Target, the bacterial DNA-binding protein HU-alpha: MNKQQLIEIIAEENEITKDMATRTLNTMIRSIMTSVKNGEPVVLVGFGTFRQVKRKARVICNPHTGEKLELKPRSVPKFVPGTLFKQIVDEQNS

Starting binder, an 80-residue helical miniprotein: SSEELEEEVRRAVRAVKNLLAELLEVMPDDEDAEIIYRFFIKMINEVVAAGDSAKAIKILRRARQIIKDVIEDVEEEEEQ

Predicted starting complex, target first:
């Protein structure tokens, strides 16, 4: 399923235009990305949590040559699925 | 024997590669994980090409510990 197919589902189920569904979905996505960028998790109970993970700086040594690999600190986004989502996906094994 | 030592090198290479696969699993779609992976693959190729099996085993054991330490640090960061 791609973004356009999801927009069509939203528009049909809520009896709104595809244009309004598009703007709504874009606002949701942008709000999640902005909140996570700022270090504020987005918690959607039953669905999951969008949050930031901070990677520390690292120095890694090649034990053969002594060459060093230097990695700068980074921030990366992470999604942690909630219990309900995990259960729904696993239904055929219950 | 020389054949036994070469087999031990092959096992040690496999062990390092398995840890690199684990690193990629704990850091999915991560640019730093790709860089670390390539860094150690290059190291493996150079160590094997040097042709000293006893030395290669020692170097590969050290590489395993280094990669394990990175994986543990990443797992701790994921828990923060």
């Amino acid at each position: 399923m791609n973004k356009q197919q999801l927009i069509e589902i939203i528009a049909e189920e809520n009896e709104i235009t595809k244009d309004m569904a598009t703007r709504t979905l874009n606002t949701m996505i942008r709000s999640i990305m902005t909140s996570v960028k700022n270090g504020e998790p987005v918690v959607l109970v039953g669905f999951g949590t969008f949050r930031q993970v901070k990677r520390k700086a690292r120095v890694i040594c090649n034990p053969h040559t002594g060459e060093k690999l230097e990695l700068k600190p980074r921030s990366v986004p992470k999604f942690v699925p909630g219990t309900l989502f995990k259960q729904i996906v696993d239904e055929q094994n219950s | 024997s020389s054949e036994e030592l070469e087999e031990e090198v092959r096992r040690a290479v496999r062990a390092v590669k398995n840890l690199l696969a684990e690193l990629l699993e704990v850091m999915p779609d991560d640019e730093d994980a790709e860089i670390i992976y390539r860094f150690f693959i290059k190291m493996i190729n150079e160590v094997v090409a040097a042709g000293d099996s006893a030395k290669a085993i020692k170097i590969l054991r050290r590489a395993r510990q280094i990669i394990k330490d990175v994986i543990e640090d990443v797992e701790e960061e994921e828990e923060q």

The site is a stretch of target strands and loops running from R51 to K78. Part of it is a largely nonpolar surface around I60, P63, L69 and L71, which the binder covers with helices 2 and 3. The rest is rich in positive charge, including R55, K56, R58 and R74, and faces acidic binder residues around the start of helix 2 and the end of helix 3.

Nothing here is measured in a lab: the structures are predicted, and each effect is judged from the computed interface. Every trial makes one substitution in the baseline, the best design so far.

## Trial 1: E46Q

The E46Q variant of the binder keeps its predicted affinity. E46, on helix 2, only grazes target N62, H64 and T65. Glutamine swaps the charge for an amide and hydrogen bonds to N62, while binder K42 picks up a salt bridge with target E67. These additions bring no clear benefit, and the baseline stays.

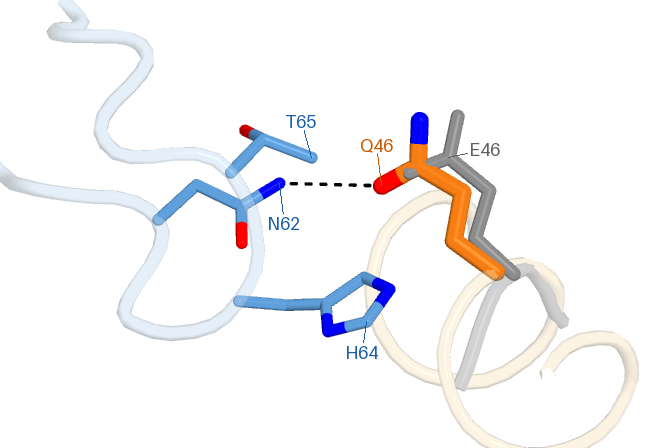
E46Q beside target N62, H64 and T65, with the old side chain in gray, the new one in orange and target residues in blue. Dashes in these pictures mark polar contacts in a single prediction; only those that persist from model to model count as bonds in the text.

## Trial 2: R62A

With R62A, binding to the target holds steady in the model. Binder R62, on helix 3, rests against target P63, and alanine still reaches that proline. The arginine's long, charged end therefore seems dispensable, though removing it gains nothing and it stays.

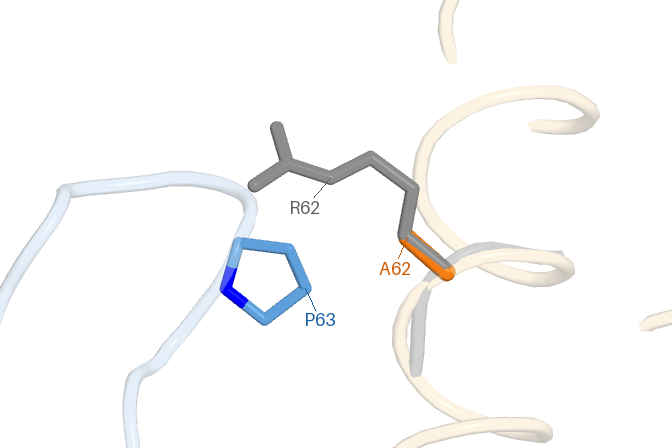
R62A next to target P63.

## Trial 3: E78N

E78N is a predicted gain for binding. Near the end of helix 3, binder E78 forms salt bridges with target R55 and K78 and lies against V53. Asparagine gives these up, keeps the backbone hydrogen bond to R51, and hydrogen bonds to R55.

Losing salt bridges on such a basic target might look costly, but exposed ones often contribute little. A compact polar side chain may simply fit better here. E78N joins the baseline.

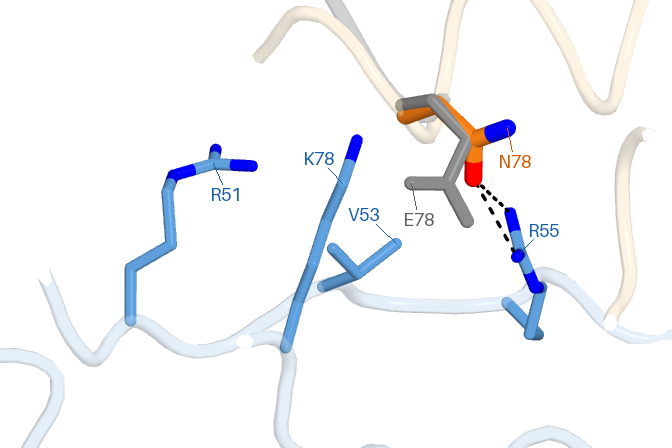
E78N with target R51, V53, R55 and K78.

## Trial 4: E77R

If E77R were made, binding would probably be compromised. Binder E77, on helix 3, forms salt bridges with target R55 and R58 and hydrogen bonds to the backbone of K56. Arginine loses these and puts its positive charge close to K56. Binder D30 also loses its salt bridge with target R74, and N78 its hydrogen bond to R55.

A new backbone hydrogen bond to R51 does not make up for this. The likely cost is both lost pairing and charge repulsion, and E77 stays.

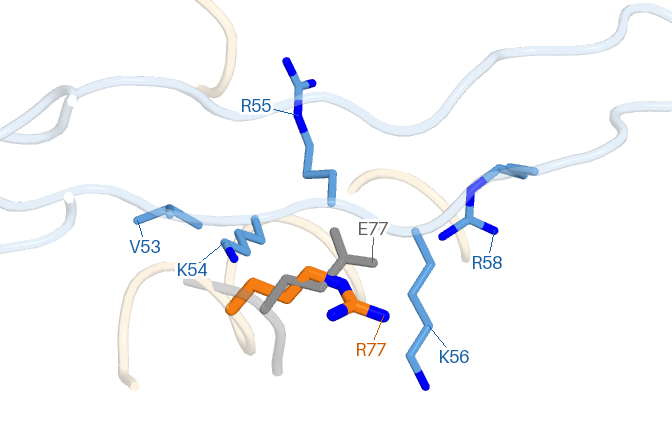
E77R among target V53, K54, R55, K56 and R58.

## Trial 5: E46Q

Made on the baseline that now carries N78, the E46Q variant again keeps its computed affinity. The hydrogen bond to target N62 returns, as does the salt bridge between binder K42 and target E67, while binder M43 loses touch with H64. In either background, an extra bond at this edge makes little difference, so E46 remains.

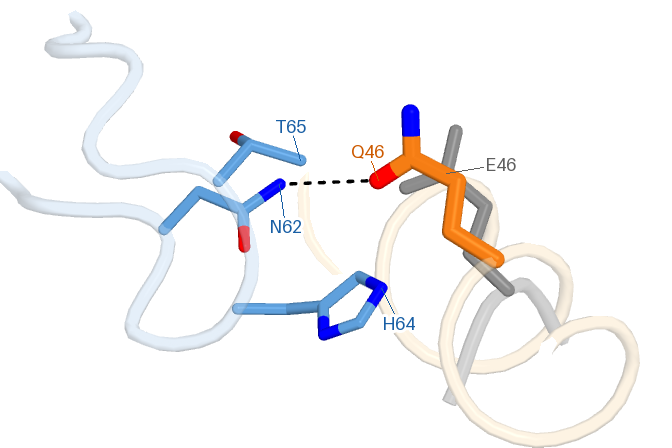
E46Q near target N62, H64 and T65.

## Trial 6: K42H

The model shows binding holding steady with K42H. Binder K42, on helix 2, only brushes target E67, and the shorter histidine makes no lasting contact. There is apparently little to lose here, and the baseline is unchanged.

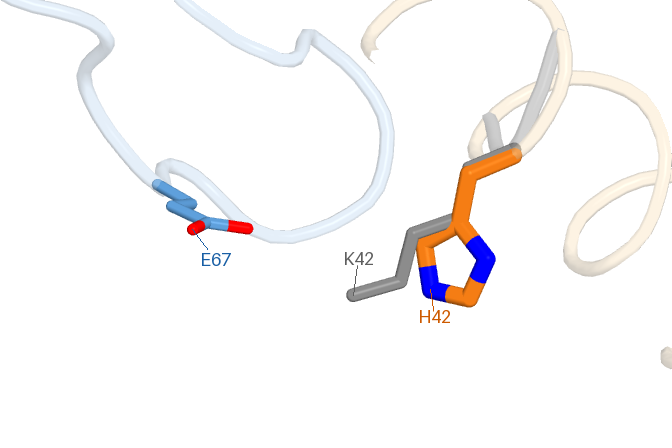
K42H and target E67.

## Trial 7: D30P

D30P is a loss for binding in the prediction. Binder D30 sits in the loop before helix 2 and forms a salt bridge with target R74. Proline has no charge, restricts the backbone and makes no stable contact with the target.

Its neighbours partly fill in: binder D29 pairs with R74 and touches V76, and P28 meets R55. However, binder D32 loses contact with L71, and M43 with H64. The missing acid, an altered loop shape or both could be responsible. The proline is not kept.

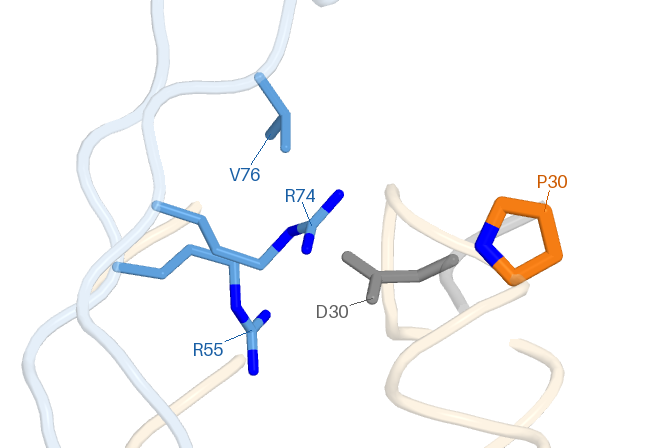
D30P with target R55, R74 and V76.

## Trial 8: E77D

Making E77D would be expected to weaken binding. Aspartate keeps the negative charge but is one methylene shorter. It holds the salt bridge with target R58, while losing the one with R55 and the hydrogen bond to the K56 backbone. Position 77 seems to need reach as well as charge, so glutamate stays.

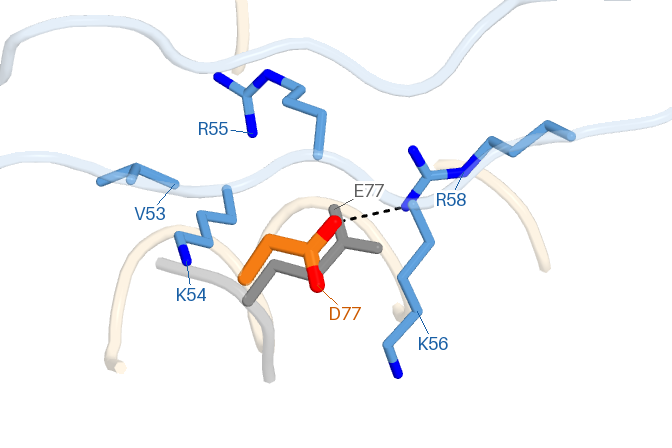
E77D facing target V53, K54, R55, K56 and R58.

## Trial 9: D30E

The D30E variant gains predicted affinity. The longer acid changes partners, leaving target R74 to form a salt bridge with R55 and lie against V76. R74 still has binder D32 to pair with.

The extra methylene plausibly lets this loop position combine charge pairing with nonpolar contact, neither of which proline supplies. D30E is carried forward alongside E78N.

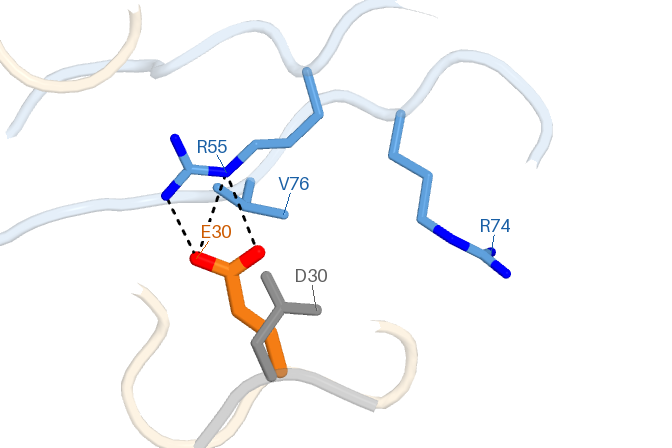
D30E alongside target R55, R74 and V76.

## Trial 10: K55R

With K55R, modelled binding stays level. Binder K55, on helix 3, has no persistent contact with the target. Arginine reaches target H64 and hydrogen bonds to it, including to its backbone. Such exposed bonds compete with water, which may be why they add so little. The baseline keeps its lysine.

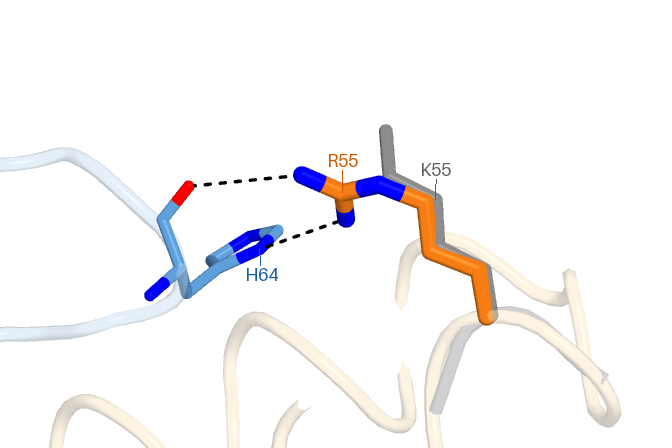
K55R next to target H64.

## Trial 11: E77D

E77D is again a predicted loss, now with E30 in place. As before, aspartate retains only the salt bridge with target R58, giving up R55 and the K56 backbone. Binder N78 gains a backbone hydrogen bond to target K78, but neither this nor E30 rescues the shorter acid. E77 is retained.

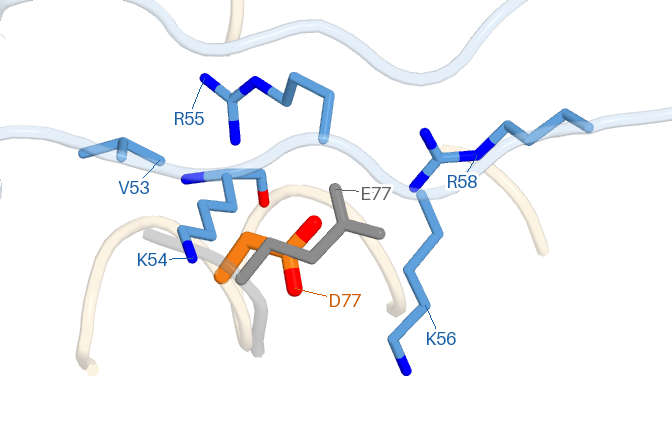
E77D with target V53, K54, R55, K56 and R58.

## Trial 12: A15L

If A15L were made, binding would probably be untouched. Binder position 15 is on helix 1, away from the interface, and neither alanine nor leucine engages the target. The added bulk has no target surface to cover, and the baseline stands.

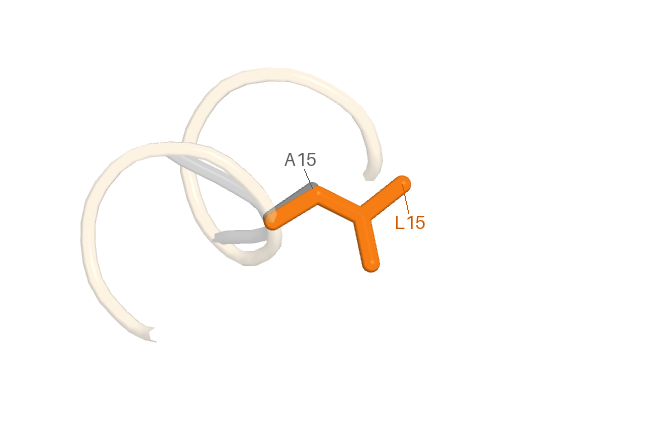
A15L, with no target residue close enough to be drawn.

## Trial 13: I59V

The I59V variant keeps its affinity in the model. Binder I59, on helix 3, sits against target P63 and H64, and valine touches both despite being one carbon smaller. Either branched, nonpolar side chain appears adequate, so I59 stays.

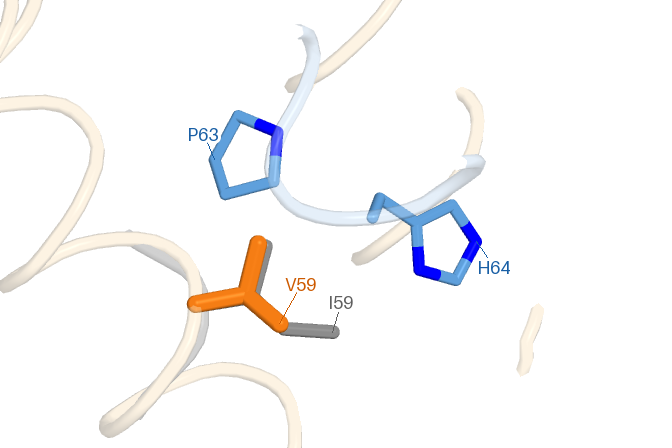
I59V against target P63 and H64.

## Trial 14: E77Y

With E77Y, predicted binding drops sharply. Tyrosine lies along target V53, K54 and R55, but loses glutamate's salt bridges and its hydrogen bond to the K56 backbone. Binder E30 also loses its hold on R55 and V76, and D32 leaves L71.

New salt bridges, from binder D29 to target R74 and from D32 to R55, do not compensate. The bulky ring seems both to remove the charge pairing and to disturb the nearby loop's contacts. The baseline keeps E77.

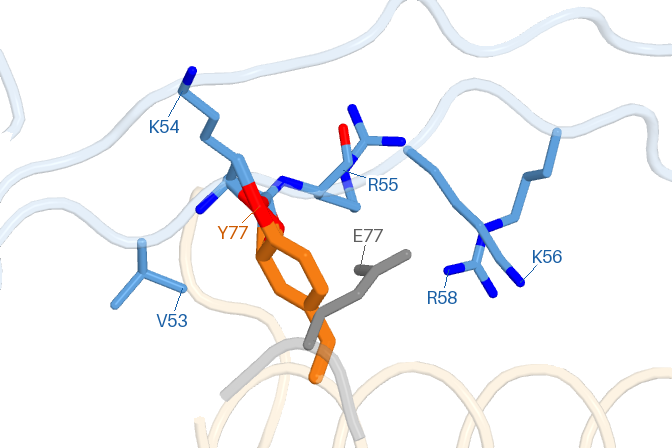
E77Y beside target V53, K54, R55, K56 and R58.

## Trial 15: R62E

R62E is computed to be binding-neutral. Glutamate at binder position 62 touches target P63 just as arginine and alanine do. Even reversing the charge has little effect, which suggests a simple nonpolar contact through the base of the side chain. R62 remains.

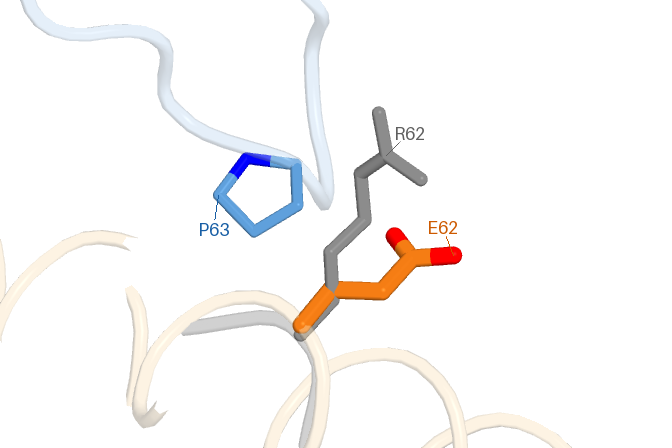
R62E beside target P63.

## Trial 16: N78H

N78H would probably compromise binding severely. Histidine loses asparagine's hydrogen bond to target R55 and the backbone bond to R51, leaving only glancing contacts. The damage extends along helix 3: binder D73 loses its salt bridge with K56, and binder V74 its backbone hydrogen bond to R55.

The rigid ring may keep the helix end from settling against the target strand, which would fit with compact asparagine faring best of the residues tried here. N78 stays.

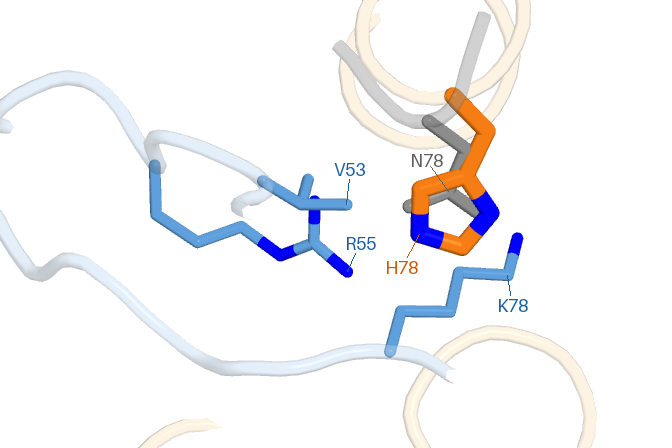
N78H with target V53, R55 and K78.

## The best design

The best design carries D30E/E78N. Its predicted binding is far better than that of the starting binder, and its modelled interface is a confident one.

Final sequence: SSEELEEEVRRAVRAVKNLLAELLEVMPDEEDAEIIYRFFIKMINEVVAAGDSAKAIKILRRARQIIKDVIEDVEEENEQ

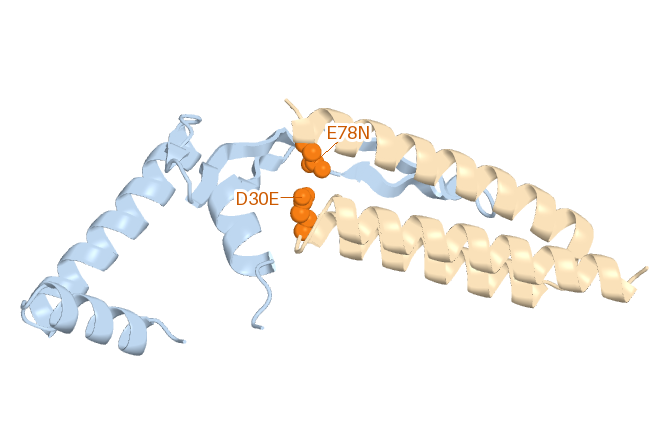
The whole final complex, with the target in pale blue, the binder in pale orange and the side chains that differ from the start as orange spheres.

## What this target wants

The predictions favor a precisely fitted polar network around target R55. Binder position 77 does best as glutamate, long enough to pair with R55 and R58 and reach the K56 backbone. Position 78 prefers a compact amide that hydrogen bonds to R55, and position 30 a glutamate that reaches both R55 and V76. Binder D32 pairs with target R74, and D73 with K56 and R58.

Beside this network, binder I35, I36, F39, F40 and V70 cover the surface formed by target I60, L69 and L71, while M43, V47, I59 and I66 meet the stretch from N62 to H64. Of these only I59 is varied, so the case for nonpolar side chains here rests mainly on the modelled contacts.

Binder positions 15, 42, 46, 55, 59 and 62 tolerate the substitutions tried, and extra hydrogen bonds at the rim bring no clear predicted gain. The changes to avoid, according to the predictions, are a shorter acid or a positive charge at 77, proline at 30, and above all a ring such as tyrosine at 77 or histidine at 78.